# Substitutions in a minibinder against an archaeal DDE domain

The target was a DDE domain-containing protein from Candidatus Calditenuaceae archaeon HR02, or possibly one domain of it. The site lay mainly on its β-strands, with adjoining loop and helix residues. Nothing was measured: all structures and outcomes came from prediction.

Target sequence: MFMGFLDGLRTPVPVVLYALFLIDDTEVRLGGSSAWFFIAYEPLERKILGMWLSWTRNQLVVERFLRELVRRFGRHPVYADGGSHYLAACKSLGLEHRV

Starting binder, 94 residues: SEEEEEEEALEEAAPELIDEINEVVEELASDSDEDPGEVIKKVQKAVAKPLAKLVKKYGSKKNPKDILSKIIKFLNKYLEEFLDEDFPIFIDDD

In silico complex, binder last:
């Protein structure tokens, strides 16, 4: 398809479209204490979207992480385990939670 | 002060940690068939291991929570400068 000579042949740069947030967390031992390390990944773009370290693992921490992800990348389905903190955080923010 | 000297040492160490993270991310990105769950686990290990080393190296002088908060502060600063994306590694939520 030709898009007219003065307008160019097509959009110069494709818009990067994120489709989902794949989120997981793990406990890490730091200096004799436990911290929780959260990662958000977009597997279609193969991109680490964010990382979060917290001394707690609860709904409030997950909400803070998700708010930052949404602010930066828009609203997308969240793939994470069925933990109550993910379920509650996604419900609070109106995000689709998929297990 | 002693606290200021520690912050300067951590600030100098943060780029090395970011380089280690970037190397792992670049390796994982080059493997187009890598399972997403395995990518996450590898990144978690790659970040957690150097973080634990920094806390152990500097935490013998300070409370580990305080040292980690300082490390995260400097990591966030350098991640913002070196990557196209904001990757907040942060913060004690006390």

Each candidate added substitutions to the best design so far and was compared with it.

## The binder helices

Introducing I40M, L68I and I91Y improved predicted binding, and all three were carried forward. Binder M40 kept the isoleucine's contacts with target L22, D24, I39 and Y41, while binder I68 retained target W55 but lost L30. Binder position 91 had only grazed target L53; as tyrosine it packed against L53 and W55 and hydrogen-bonded to W55. That larger, polar-tipped ring plausibly helped, although its effect was not isolated.

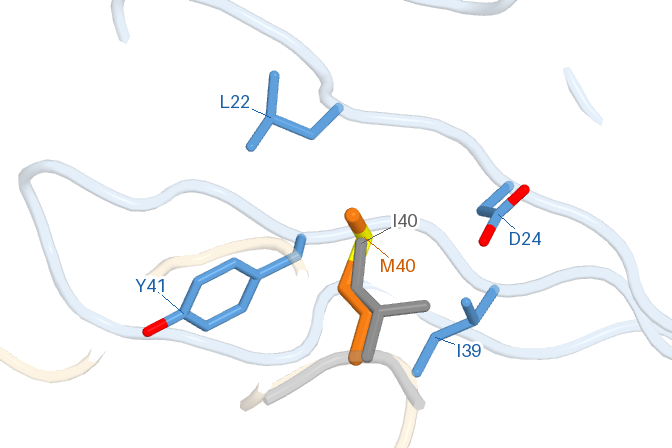
I40M among target L22, D24, I39 and Y41, with the old side chain gray, the new one orange and target residues blue. The close-ups each come from a single predicted structure, whose polar contacts are dashed; the text follows the consensus of the predictions, so the two can differ.

Added to the best design so far, L51V, A52N and I72T produced a large loss in predicted binding. No reliable pose emerged. Binder L51 had packed against target L30, whereas binder A52 and I72 had made only glancing contacts. A shorter side chain at 51 and polar neighbors may have weakened this hydrophobic patch.

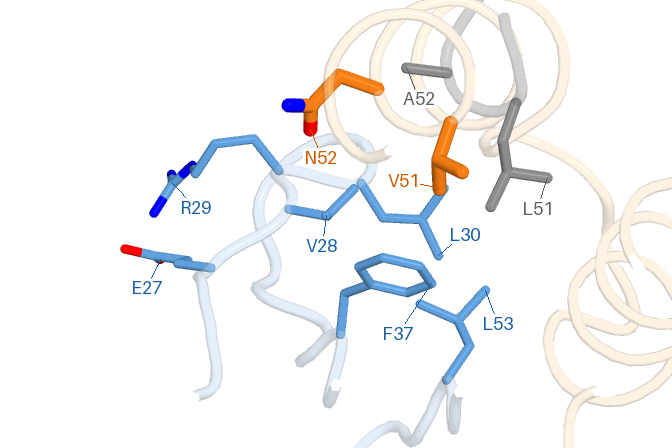
L51V and A52N near target V28, R29, L30 and F37.

The Q44L, K65M, I72L form was predicted to grip the target far less tightly, and could not be placed with confidence. Binder K65 and I72 had been peripheral, but Q44 had packed against target T26, F37 and I39 and hydrogen-bonded to the F37 backbone. A leucine side chain cannot make that bond.

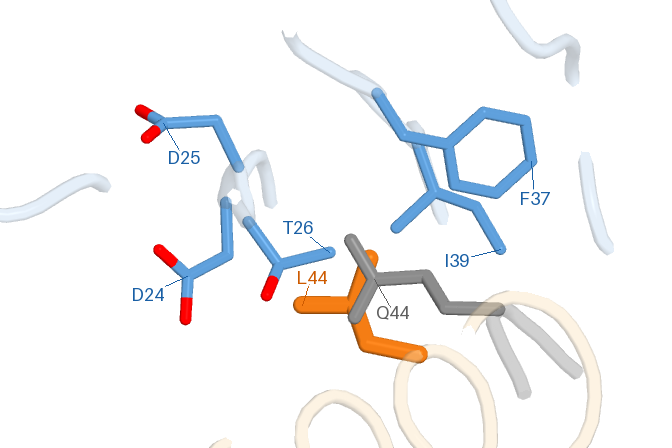
Q44L near target T26, F37 and I39.

## The binder strand and surrounding contacts

P36D, P88N and F90M destabilized the modelled complex. Binder D36 kept the proline's partners, but N88 lost the backbone hydrogen bond to target M51 and the packing on R72. Binder M90 still paired with the backbone of target M51 and L53 and touched W52, yet lost E68 and R72. A flexible methionine probably covered this surface less well than a ring.

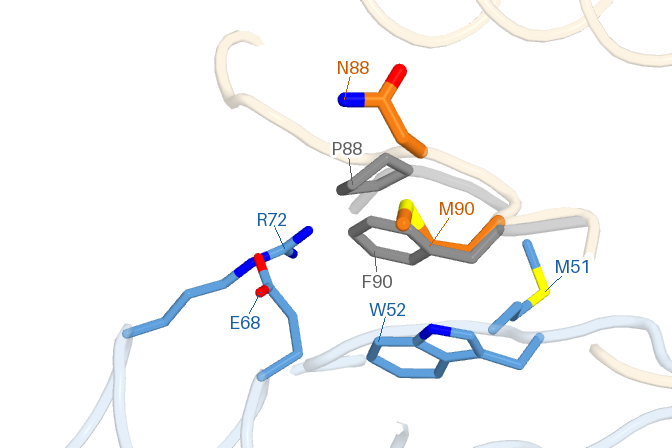
F90M and P88N beside target M51, W52, E68 and R72.

Introducing P36G, V39I and D92S brought a steep decline in predicted binding. Binder I39 still met target Y41, but G36 gave up most of the proline's packing on target L22, Y41 and P43. Binder D92 had packed on target W52 and S54, paired with the L53 backbone and formed a salt bridge with R64; the uncharged serine barely made contact. Both ends of the interface therefore appeared to loosen.

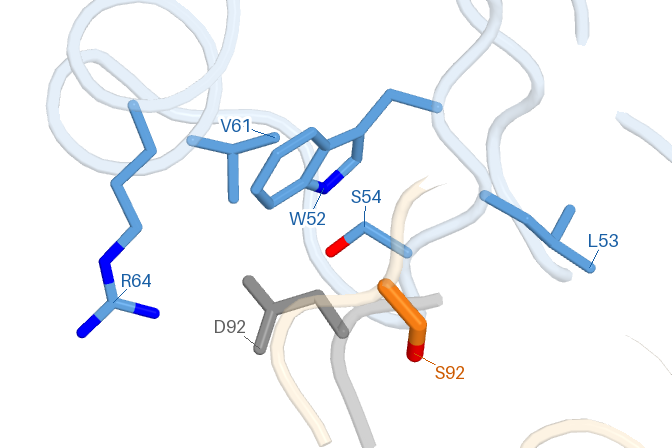
D92S near target W52, L53, S54 and R64.

S32D, P88A and F90W produced essentially no net change in predicted binding and were not kept. Binder D32 gained a salt bridge with target R46, while A88 kept the backbone bond to target M51 but lost R72. Binder W90 preserved the phenylalanine's contacts, suggesting that another large aromatic could serve there.

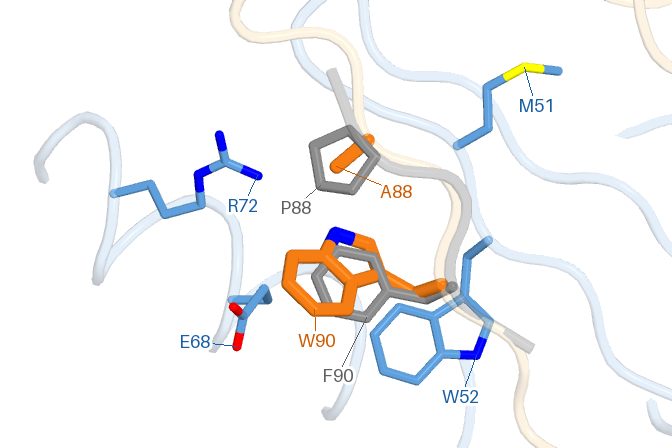
F90W and P88A beside target M51, W52, E68 and R72.

The L28A, F87A, F90D form was predicted to hold the target less tightly, in a shifted pose. Binder position 28 made no steady contact before or after. Binder A87 lost the ring's packing on target I48 and M51, and D90 lost both packing and backbone pairing. Removing these rings probably unseated the strand, and aspartate may also have been repelled by target E68.

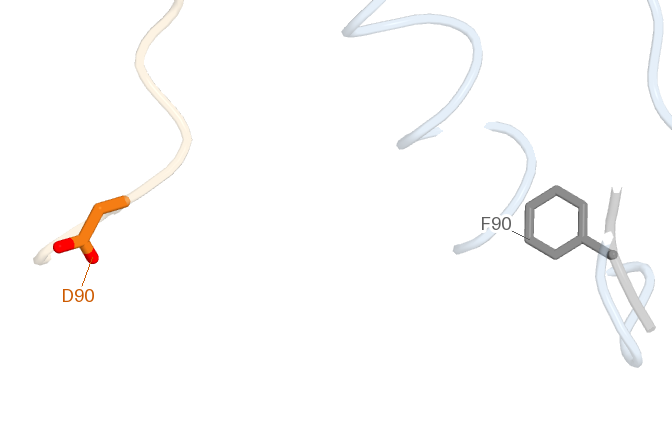
F90D, with no target residue close enough to be drawn.

D31I, F87L and F90H strongly destabilized the modelled complex, leaving no dependable pose. Binder D31 had only brushed target R46, so the changes to the well-packed F87 and F90 were likelier causes. Histidine is aromatic, but smaller and more polar than phenylalanine.

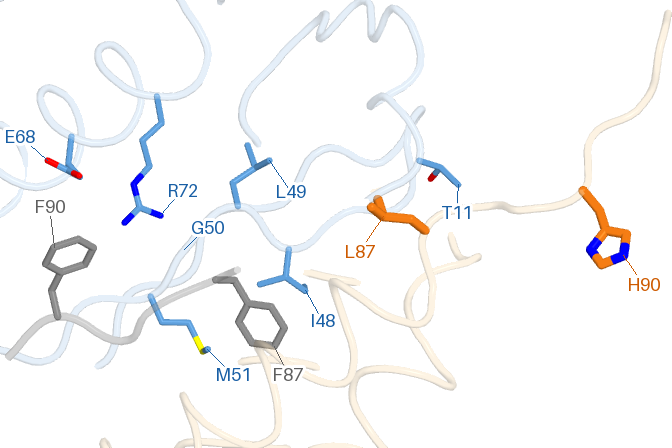
F90H and F87L overlaid near target I48, M51, E68 and R72.

Introducing V47R, A52L and D92I sharply reduced predicted binding. The binder could not be reliably placed. Binder A52 had been marginal, but V47 had rested on target F37 and M51, a hydrophobic surface likely to disfavor arginine. Isoleucine at binder 92 also removed the charge that had paired with target R64.

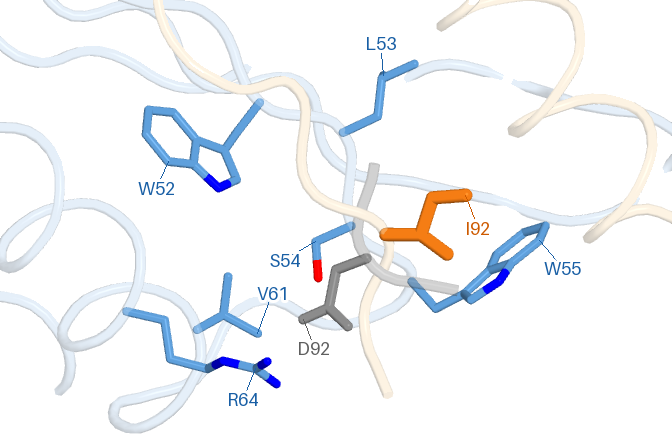
D92I near target W52, S54, V61 and R64.

In the best design so far, P36V, Q44I and F90I produced a large predicted loss in binding, with no trustworthy pose. Binder Q44 lost the amide that had bonded to target F37, and F90 the ring that had reached target E68 and R72. Binder P36 had also been well packed, so any of the changes could have contributed.

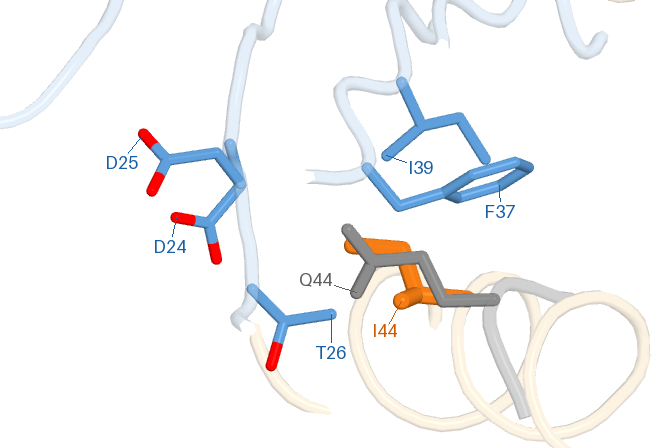
Q44I near target T26, F37 and I39.

The I18V, V39I, F87P form had a far weaker predicted grip and no convincing pose. Binder I18 had lain outside the interface, and I39 had previously kept the valine's contact with target Y41. Proline at binder 87 was thus the likeliest cause, since it removed the ring from target I48 and M51 and constrained the loop.

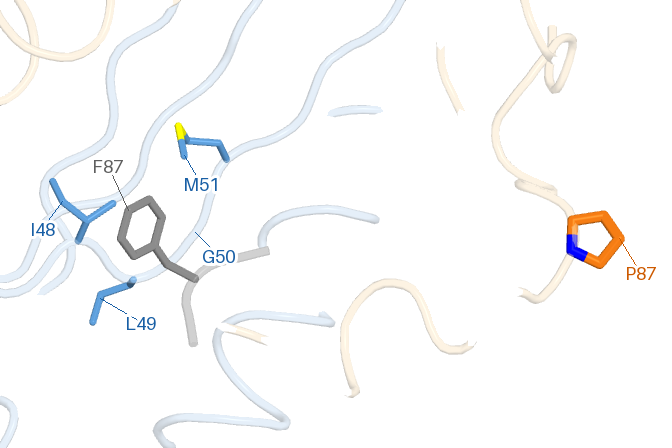
F87P overlaid near target I48, L49, G50 and M51.

I68V, D86S and F90V destabilized the predicted complex. Binder V68 kept target W55 and added L30, while S86 lost a faint contact with target R72. The pose shifted, and binder V90 paired with target V13 and packed on V15 instead of joining M51 and L53. This again suggested that a large side chain helped locate the strand.

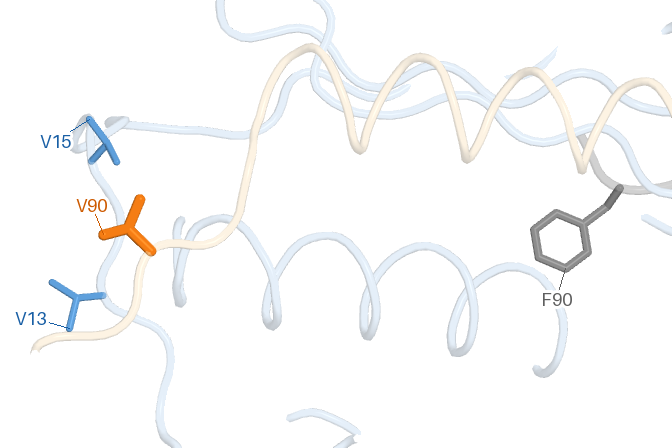
F90V overlaid near target V13 and V15.

## The rim and the helical face

Introducing E6V, A29I and D86P improved predicted binding, and this candidate became the best design so far. Binder position 6 stayed away from the target, and P86 dropped the aspartate's faint contact with target R72. Binder 29, previously without steady contact, gained a backbone-mediated hydrogen bond to target R46. Proline may have stiffened the loop before the strand, but the contacts did not clearly explain the gain.

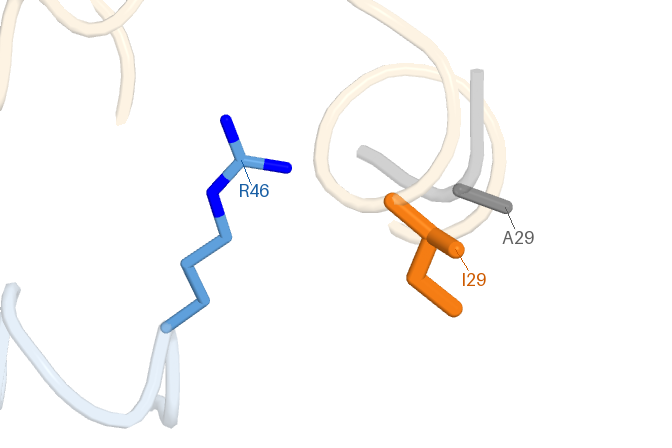
A29I beside target R46.

L28D, M40D and V43Y produced a large loss in predicted binding, and the pose became uncertain. Binder L28 had hydrogen-bonded to target R46, and V43 had packed on target I39 and I48, where tyrosine may have been too bulky. Aspartate at binder 40 would have put a negative charge beside target D24 in a mostly hydrophobic patch.

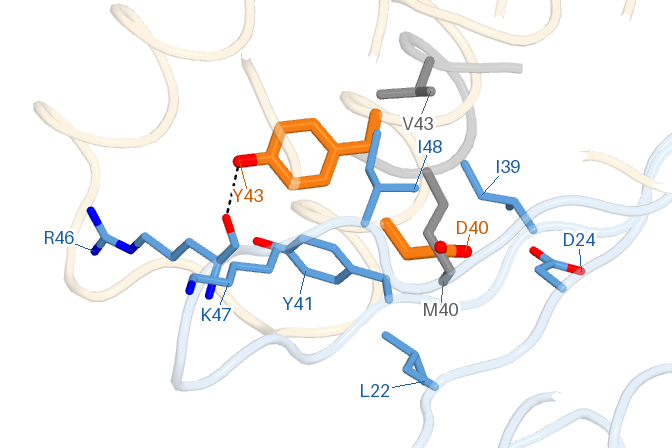
M40D and V43Y near target L22, D24, I39, Y41 and I48.

The L51I, F82A, D94Q form was predicted to grip the target more tightly and was carried forward. Binder I51 packed on target L30 as leucine had, position 82 made no steady contact in either form, and Q94 only newly grazed target R64. Binder Y91 regained its packing on target W55, but these small changes left the improvement largely unexplained.

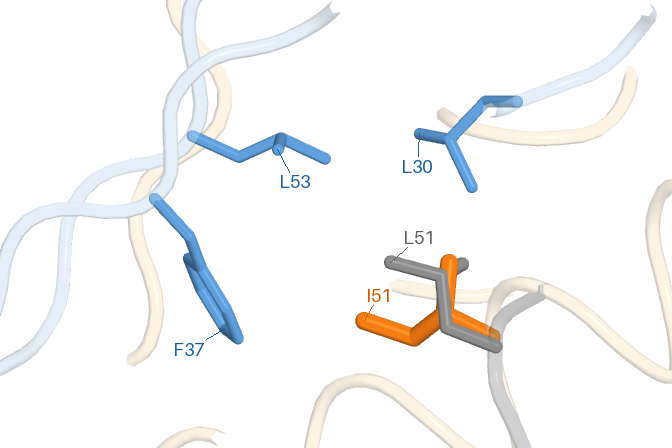
L51I near target L30, F37 and L53.

Q44A, K65R and E85L destabilized the modelled complex. Binder R65 packed on target W55 as lysine had. Binder A44 touched target F37 and I39 but lost T26, M51 and the hydrogen bond to F37, while L85 lost the salt bridge with target K47. The missing polar interactions offered a plausible explanation.

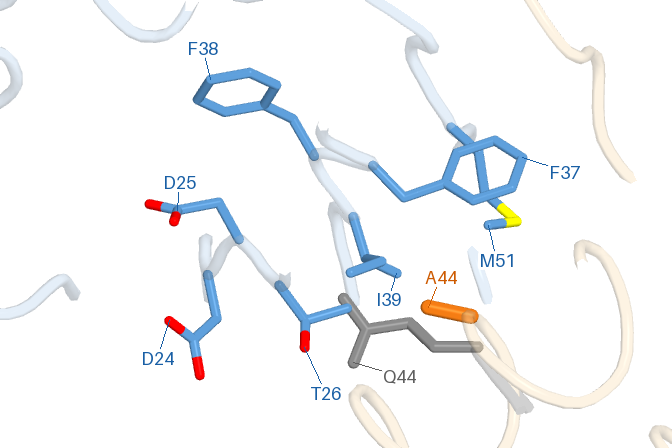
Q44A near target T26, F37, I39 and M51.

Introducing S69N, I72R and N76P greatly weakened predicted binding and left no reliable pose. Of these binder positions, only I72 had made steady contact, lightly, with target L53, so lost contacts explained little. Proline may have broken the third helix, or arginine disturbed its packing.

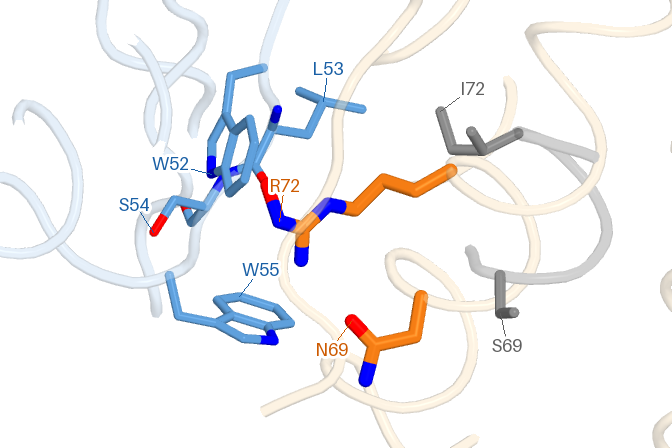
I72R and S69N near target L53 and W55.

Added to the best design so far, I68E, E85Q and Q94M produced a large loss in predicted binding. Binder E68 kept target W55 but lost L30, as might be expected of a charge on a hydrophobic patch. Neutral Q85 gave up the salt bridge with target K47, and M94 merely exchanged a faint contact with target R64 for one with T56.

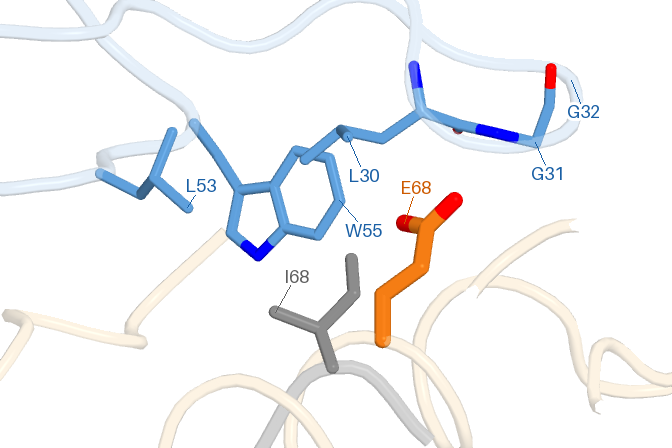
I68E near target L30, L53 and W55.

## The interface as a whole

The best design overall carried E6V, A29I, I40M, L51I, L68I, F82A, D86P, I91Y and D94Q. Its predicted binding was far better than that of the starting binder, and its interface was modelled with confidence.

Final sequence: SEEEEVEEALEEAAPELIDEINEVVEELISDSDEDPGEVMKKVQKAVAKPIAKLVKKYGSKKNPKDIISKIIKFLNKYLEEALDEPFPIFYDDQ

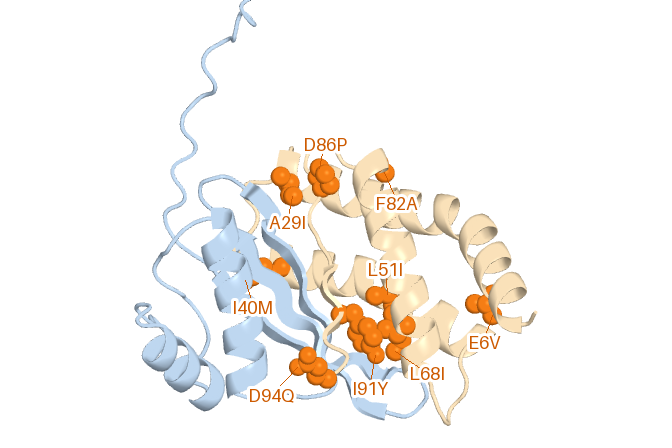
The final complex, with the target pale blue, the binder pale orange and side chains that differ from the start as orange spheres.

Because substitutions came in groups, preferences at single positions remained inferences. The predictions favored a hydrophobic helical face: binder P36, V39, M40, V43 and V47 over target L22, F37, I39, Y41 and I48, with aliphatic residues at binder 51 and 68 against target L30. They also favored a binder strand paired with target M51 and L53, supported by F87 and P88, phenylalanine or tryptophan at 90, and Y91 against target W55.

The favored polar contacts were binder Q44 with the target F37 backbone, and binder E85 and D92 with target K47 and R64. The predictions argued against removing these partners, shrinking the rings at binder 87 and 90, placing charges at binder 40, 47 or 68, or putting proline within the third helix.